# Tuning a nanobody against a winged helix-turn-helix protein

An arginine on a strand, with more arginines nearby, was the landmark of this site on a winged helix-turn-helix domain-containing protein from Streptomycetaceae. All structures and binding effects described here came from computation rather than measurement.

Target sequence: MIMRTEVLGHIRTLGLPISARNLFDLLTEVQQAGGAIPESQQELAATLKTSPSVLSRAMRRLCELNIVLRTTRYKYTLHPLVAGYETENDMETAISDALQQIADGELPPIAAQPPTKRHLAAVS

Starting nanobody (VHH): QVQLQESGGGLVQAGGSLRLSCAVSGSIYEILMMDWYRQAPGKQRELVASLTGNGYKTYADSVKGRFTITRDNAKNTVYLQMNSLKPEDTAVYYCHAVVLLEDDPDEDEDYWGQGTQVTVSS

Here is the predicted structure of the unmutated complex.
Amino acid sequence: MIMRTEVLGHIRTLGLPISARNLFDLLTEVQQAGGAIPESQQELAATLKTSPSVLSRAMRRLCELNIVLRTTRYKYTLHPLVAGYETENDMETAISDALQQIADGELPPIAAQPPTKRHLAAVS
Amino acid sequence: QVQLQESGGGLVQAGGSLRLSCAVSGSIYEILMMDWYRQAPGKQRELVASLTGNGYKTYADSVKGRFTITRDNAKNTVYLQMNSLKPEDTAVYYCHAVVLLEDDPDEDEDYWGQGTQVTVSS
């Protein structure tokens, strides 16, 4: 499974709380090619040894930043720009399609920046 | 309680346009998903368009390129812009929402509107 190192580096700068970071790391391991997450929230919570409410809040945090997208009531995908792919050609095609969808307003962009520090520093 | 109110239906000539609205009211912590379904007489209800809280959109093949779903977060209102309408688009259109309520933000609930009639004449 091939993933973009640039986008993974960006995600490290977003100030995710530890529960959301642990969930993100699990999602990158269990994803199908293209980012689809086959596991239920219950299965993910069991794997992380956390409560359903902690898991739900972690998932909501990832969705707020558009690192994860809710695709149906019960299904999620990693954003196409974050997802892993079988080949470099598949990744390049998916990224090109995703960038066009973002430009057309059919797919949200990943959150640009973070900032626990910016939040605090901006007020000082 | 949560209530969904559709509006914007009516009679329109083929080739015309309508915009449906669905306003959501109630003690809502978060809207996870809002959808439009339709049901023509004698047919099963079908999904027309879906919009998740992230802004991920899905459309039925029969409406792609003609219909657009959008949301105004400030008003908790979802819209369905329907262009290039055809007689086969004639149906009752239903709004559907999946939400988290303020008093139980860990478990989602779904709600349906009562429907709005769209009639497309040739």

Residues are numbered sequentially along each chain, not by an antibody scheme. Each variant was made from, and compared with, the best design up to that point, called the working design.

## 1. p.Leu32Tyr + p.Met33Val

Two neighbouring CDR1 residues changed, one to an aromatic side chain and the other to a short, branched one. Neither had assignable contacts, because the starting nanobody could not be placed reliably on the target.

Predicted binding was weaker, and the pair was dropped. The variant's placement was also uncertain, so there were no contacts to explain the result.

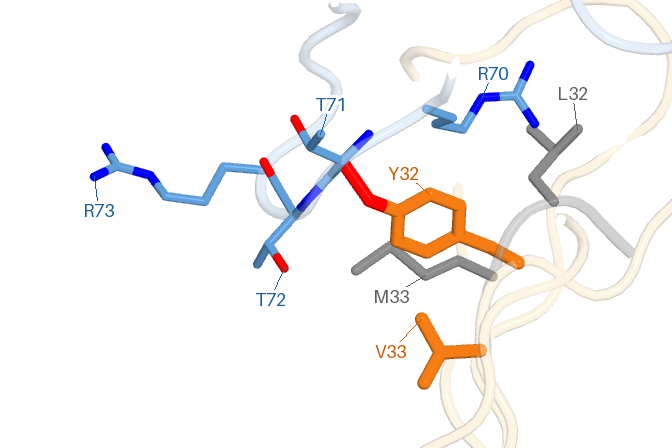
The p.Leu32Tyr + p.Met33Val substitutions near target Arg70, Thr71, Thr72 and Arg73, with old side chains gray, new ones orange and target residues blue. Only one of the repeated predictions is pictured each time, with dashes for its possible hydrogen bonds; only those that persist from model to model count as bonds in the text.

## 2. p.Met33Leu

Binder Met33, still without a defined partner, became leucine.

The modelled interaction got much stronger, and this became the working design. The nanobody now had a well-defined pose, with Leu33 resting against target Arg70 and Thr72. Leucine is hydrophobic like methionine but less flexible, and it probably fitted the nonpolar parts of those side chains better.

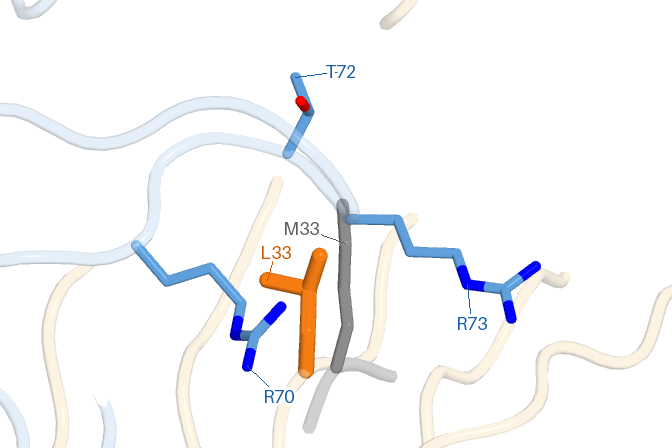
The p.Met33Leu substitution beside target Arg70, Thr72 and Arg73.

## 3. p.Tyr29Ile

In CDR1, Tyr29 only grazed target Ala122 before isoleucine replaced it.

The variant came out behind in the prediction and was set aside. Ile29 found no lasting contact with the target. So faint a lost contact explained little; the aromatic ring may instead have helped shape the loop.

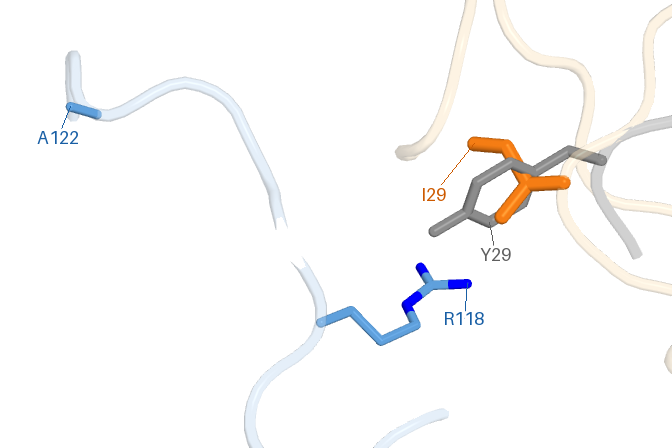
The p.Tyr29Ile substitution with target Arg118 and Ala122.

## 4. p.Tyr29Phe + p.Thr52Asp

Binder Tyr29, at the edge of target Ala122, lost its hydroxyl. Meanwhile Thr52 in CDR2, which lay against target Arg70, became aspartate.

The pair was expected to reduce affinity sharply and was not kept. No reliable pose remained. An acid near an arginine can look attractive, but burying a charge is costly without good geometry. That may have mattered here, although neither substitution was tested alone.

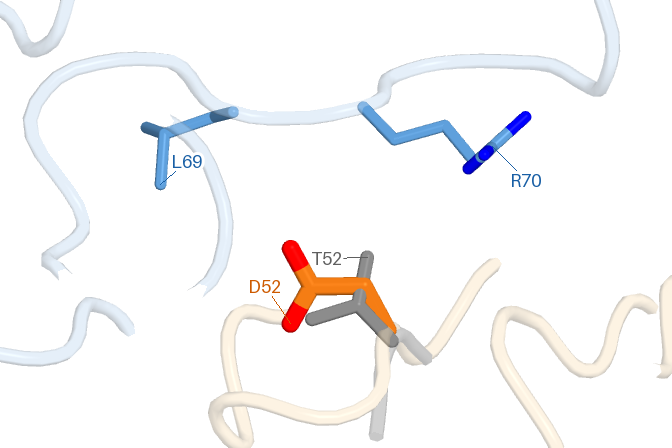
The p.Thr52Asp substitution near target Leu69 and Arg70, with the variant laid onto the earlier design's pose.

## 5. p.Asn54Thr + p.Asp108Glu

Asn54 in CDR2 had hydrogen-bonded to target Asn66 and the backbone of Cys63. Asp108 in CDR3 had formed salt bridges with target Arg70 and Arg73, plus a backbone hydrogen bond to Arg73.

Together, the substitutions were computed to be favorable, and both were carried forward. Thr54 kept the hydrogen bond to target Asn66 and packed against it and Glu64. Glu108 bridged target Arg60 and Arg70, while binder Leu32 lost its contact with Arg70. The longer acid plausibly helped by reaching the helix that carries Arg60, but the credit could not be divided.

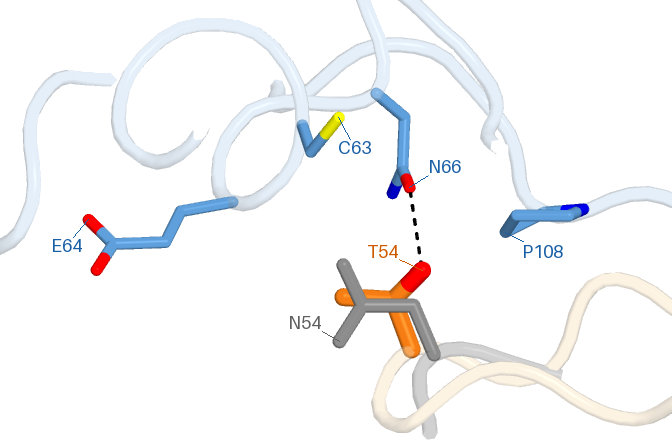
The p.Asn54Thr substitution among target Cys63, Glu64, Asn66 and Pro108.

## 6. p.Val98Tyr + p.Asp110Arg

Both of these CDR3 residues had pressed against target Arg73, and Asp110 also formed a salt bridge with it.

Predicted binding was far weaker, so the working design stood. The variant could no longer be positioned with confidence. Charge repulsion from Arg110, crowding by Tyr98, or both could have disrupted the fit around target Arg73.

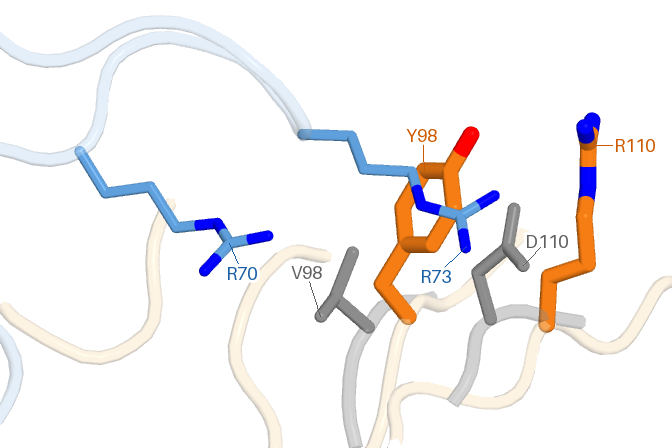
The p.Val98Tyr + p.Asp110Arg substitutions near target Arg70 and Arg73.

## 7. p.Tyr59Arg

Arginine replaced Tyr59 in CDR2, which had made only glancing contact with target Glu106.

This substitution was expected to enhance affinity and joined the working design. Arg59 formed a salt bridge with Glu106. The gain likely came from turning a marginal contact into a charge pair, at an acidic spot on an otherwise arginine-rich site.

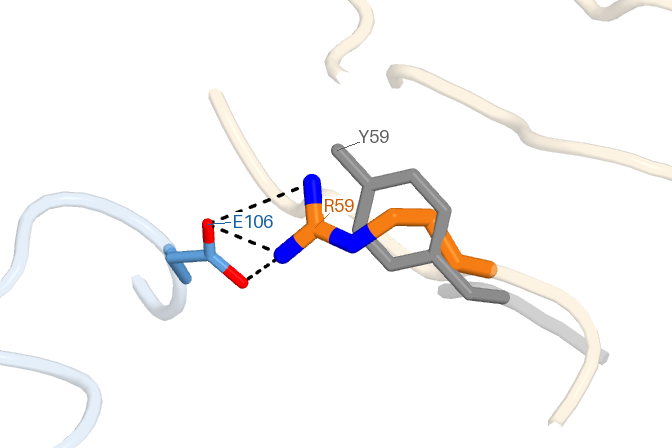
The p.Tyr59Arg substitution beside target Glu106.

## 8. p.Glu30Ala

Glu30 in CDR1, which had no persistent partner on the target, was trimmed to alanine.

Predicted binding was essentially unchanged, and glutamate stayed. Ala30 did not engage the target either. The backbone hydrogen bond from binder Glu108 to target Arg73 disappeared, apparently at little cost.

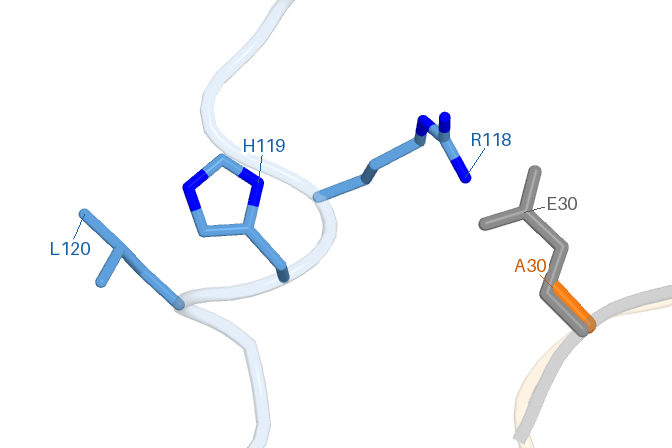
The p.Glu30Ala substitution with target Arg118, His119 and Leu120.

## 9. p.Glu30Ser

The same unengaged binder glutamate became a small, polar serine.

The variant came out about level in the prediction and was not adopted. Ser30 made no stable contact, and binder Glu108 again lost its backbone bond to target Arg73. Position 30 seemed tolerant because none of the three side chains took part in the interface.

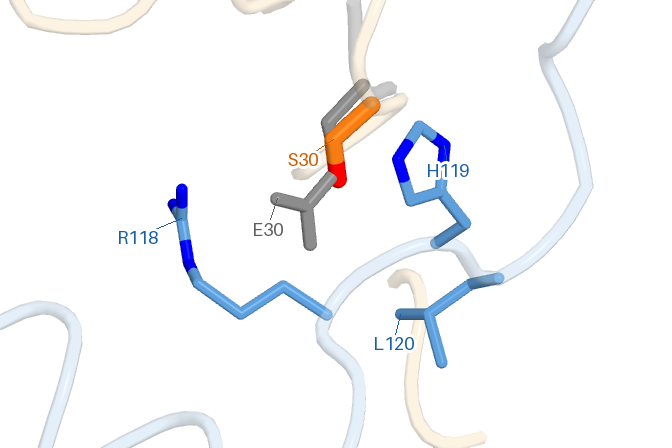
The p.Glu30Ser substitution with target Arg118, His119 and Leu120.

## 10. p.Asp110Asn

Asp110 in CDR3, packed against target Arg73 and salt-bridged to it, was swapped for its neutral amide counterpart.

The modelled interaction got weaker, and aspartate was retained. Asn110 still touched Arg73 and hydrogen-bonded to it, and binder His96 gained a contact there too. However, binder Thr54 lost its packing on target Glu64, and binder Glu108 lost its Arg60 salt bridge and Arg73 backbone bond. Since the side chain's size hardly changed, the missing charge was the likeliest cause.

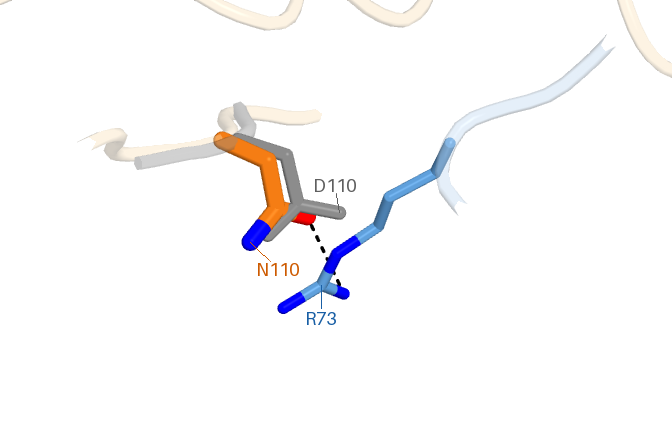
The p.Asp110Asn substitution beside target Arg73.

## 11. p.Leu33Phe + p.Gly53Arg

Two binder positions grew larger: Leu33, which sat on target Arg70 and Thr72, and Gly53 in CDR2, which had no regular target contact.

The combination was computed to be strongly unfavorable and was discarded. Yet Phe33 kept both partners, Arg53 paired with target Glu64, and binder Asp106 gained a salt bridge to target Arg60. Only the backbone bond from binder Glu108 to target Arg73 went missing. These contacts did not account for the drop; strain from the added bulk or the loss of glycine's flexibility was one possibility.

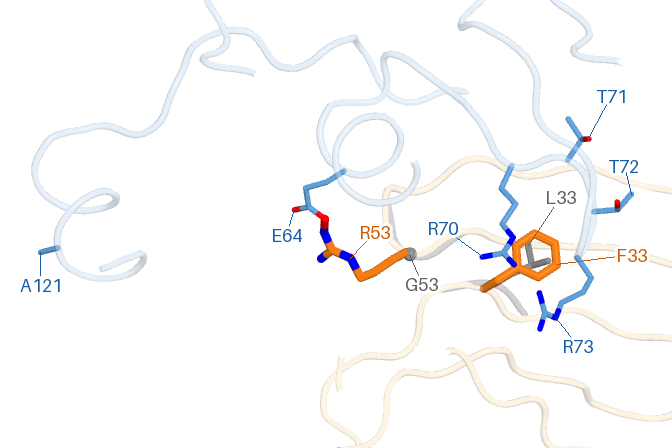
The p.Leu33Phe + p.Gly53Arg substitutions with target Glu64, Arg70, Thr72 and Arg73.

## 12. p.Glu108Pro

Proline replaced Glu108 in CDR3, which had salt-bridged target Arg60 and Arg70 and bonded through its backbone to Arg73.

This variant fell far behind in the prediction, so glutamate remained. Pro108 preserved the backbone bond but neither salt bridge. Binder Leu32 shifted from target Arg60 to Arg70, and binder Pro105 and Asp106 gained backbone hydrogen bonds to target Arg60 and Ser56, respectively. These apparently could not replace two charge pairs, and proline may also have reshaped the loop.

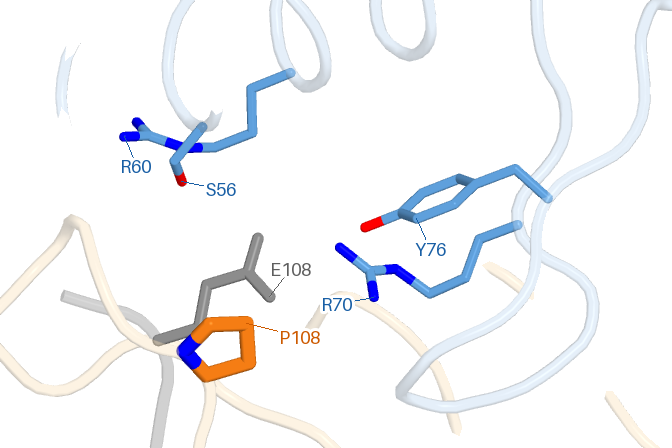
The p.Glu108Pro substitution among target Ser56, Arg60, Arg70 and Tyr76.

## 13. p.Tyr56Ser

Tyr56 in CDR2 had covered a hydrophobic patch formed by target Leu69, Leu107 and Pro108. It was shortened to serine.

Predicted binding was much weaker, and the substitution was rejected. Ser56 reached only Pro108, and binder Thr54 lost contact with target Glu64. Serine was probably too small and polar to cover the patch.

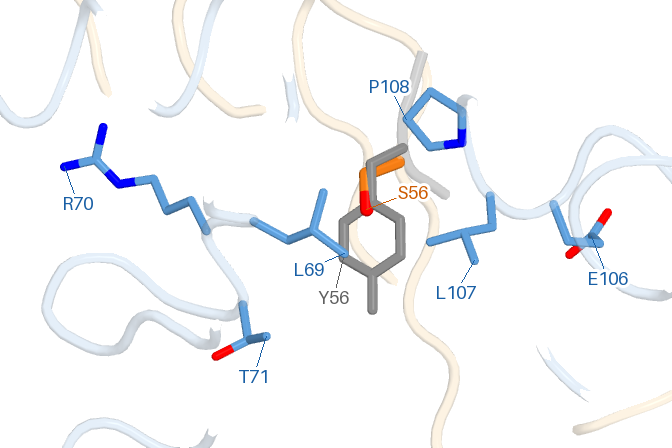
The p.Tyr56Ser substitution facing target Leu69, Leu107 and Pro108.

## 14. p.Tyr56Met

Methionine took the place of the same binder tyrosine over target Leu69, Leu107 and Pro108.

The modelled interaction again weakened greatly, and tyrosine stayed. Met56 touched all three residues, but packing was lost elsewhere: binder Leu33 on target Thr72, Thr52 on Arg70, and Thr54 on Asn66. Hydrophobicity alone therefore seemed insufficient. The broad, rigid ring may have set the angle at which neighbouring residues met the target.

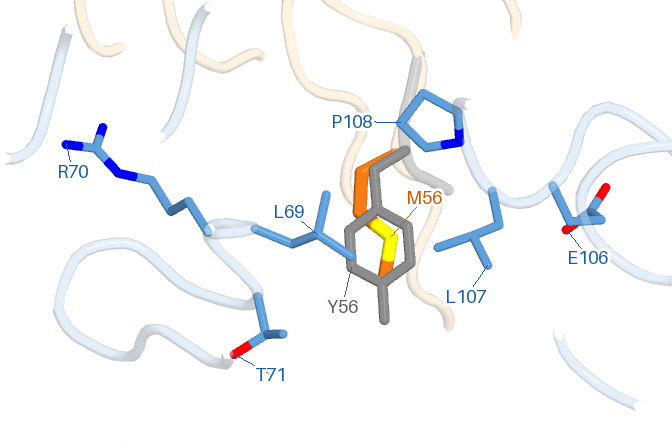
The p.Tyr56Met substitution facing target Leu69, Leu107 and Pro108.

## 15. p.Gly53Leu + p.Asp110Asn

Binder Gly53, with no steady partner, became leucine, while Asp110, the charged partner of target Arg73, became asparagine.

The pair was expected to reduce affinity severely and was not carried forward. Leu53 found no consistent contact, and Asn110 only brushed Arg73. Binder Leu33 and His96 gained packing on that arginine, while Glu108 lost its backbone bond to it. Because p.Asp110Asn alone had cost less, replacing glycine probably added to the penalty.

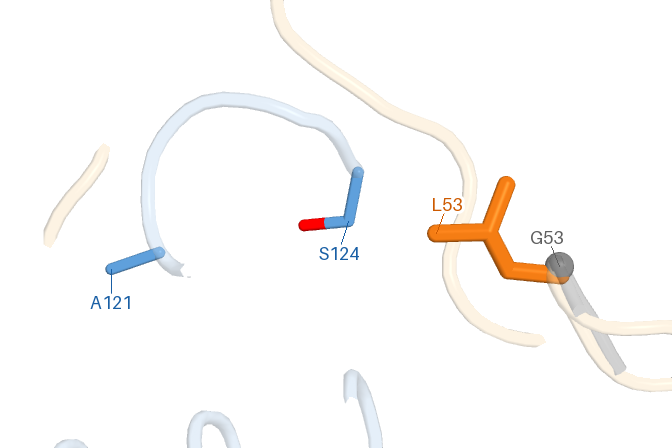
The p.Gly53Leu substitution with target Ala121 and Ser124.

## The resulting design and what the predictions favored

The best design was variant 7, carrying p.Met33Leu + p.Asn54Thr + p.Tyr59Arg + p.Asp108Glu. Its predicted binding was far stronger than that of the starting nanobody, and its interface was modelled with confidence.

Final sequence: QVQLQESGGGLVQAGGSLRLSCAVSGSIYEILLMDWYRQAPGKQRELVASLTGTGYKTRADSVKGRFTITRDNAKNTVYLQMNSLKPEDTAVYYCHAVVLLEDDPDEEEDYWGQGTQVTVSS

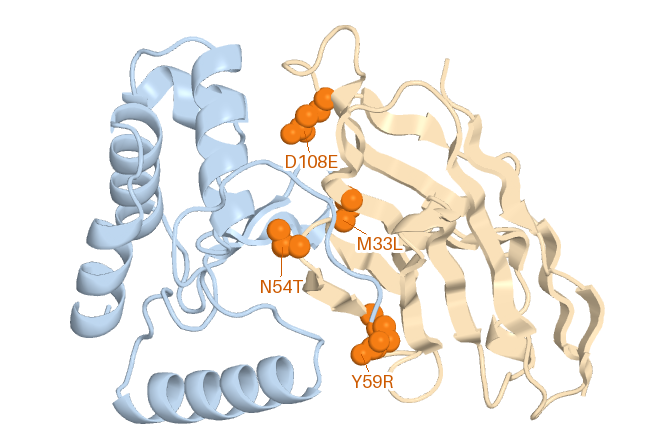
The whole final complex, with the target pale blue, the binder pale orange and side chains that differ from the start as orange spheres.

The predictions favored an acidic CDR3 facing the target's arginines: binder Asp106 with Arg57, Glu108 with Arg60 and Arg70, and Asp110 with Arg73. Modestly sized side chains packed around these charge pairs, notably binder Leu33 on target Arg70 and Thr72. Binder Thr52 also lay against Arg70, Val98 against Arg73, and Leu32 and Leu100 against Arg60.

In CDR2, they favored tyrosine at 56 over the hydrophobic patch and arginine at 59 opposite target Glu106. Binder Lys57 added a backbone hydrogen bond to that glutamate, and Thr54 hydrogen-bonded to target Asn66.

Binder position 30 tolerated small residues. The predictions argued against removing the acids at 108 or 110, or giving up the ring at 56 or 29. On the less direct evidence of paired substitutions, they also disfavored an acid at 52 and added bulk at 32, 33, 53 or 98.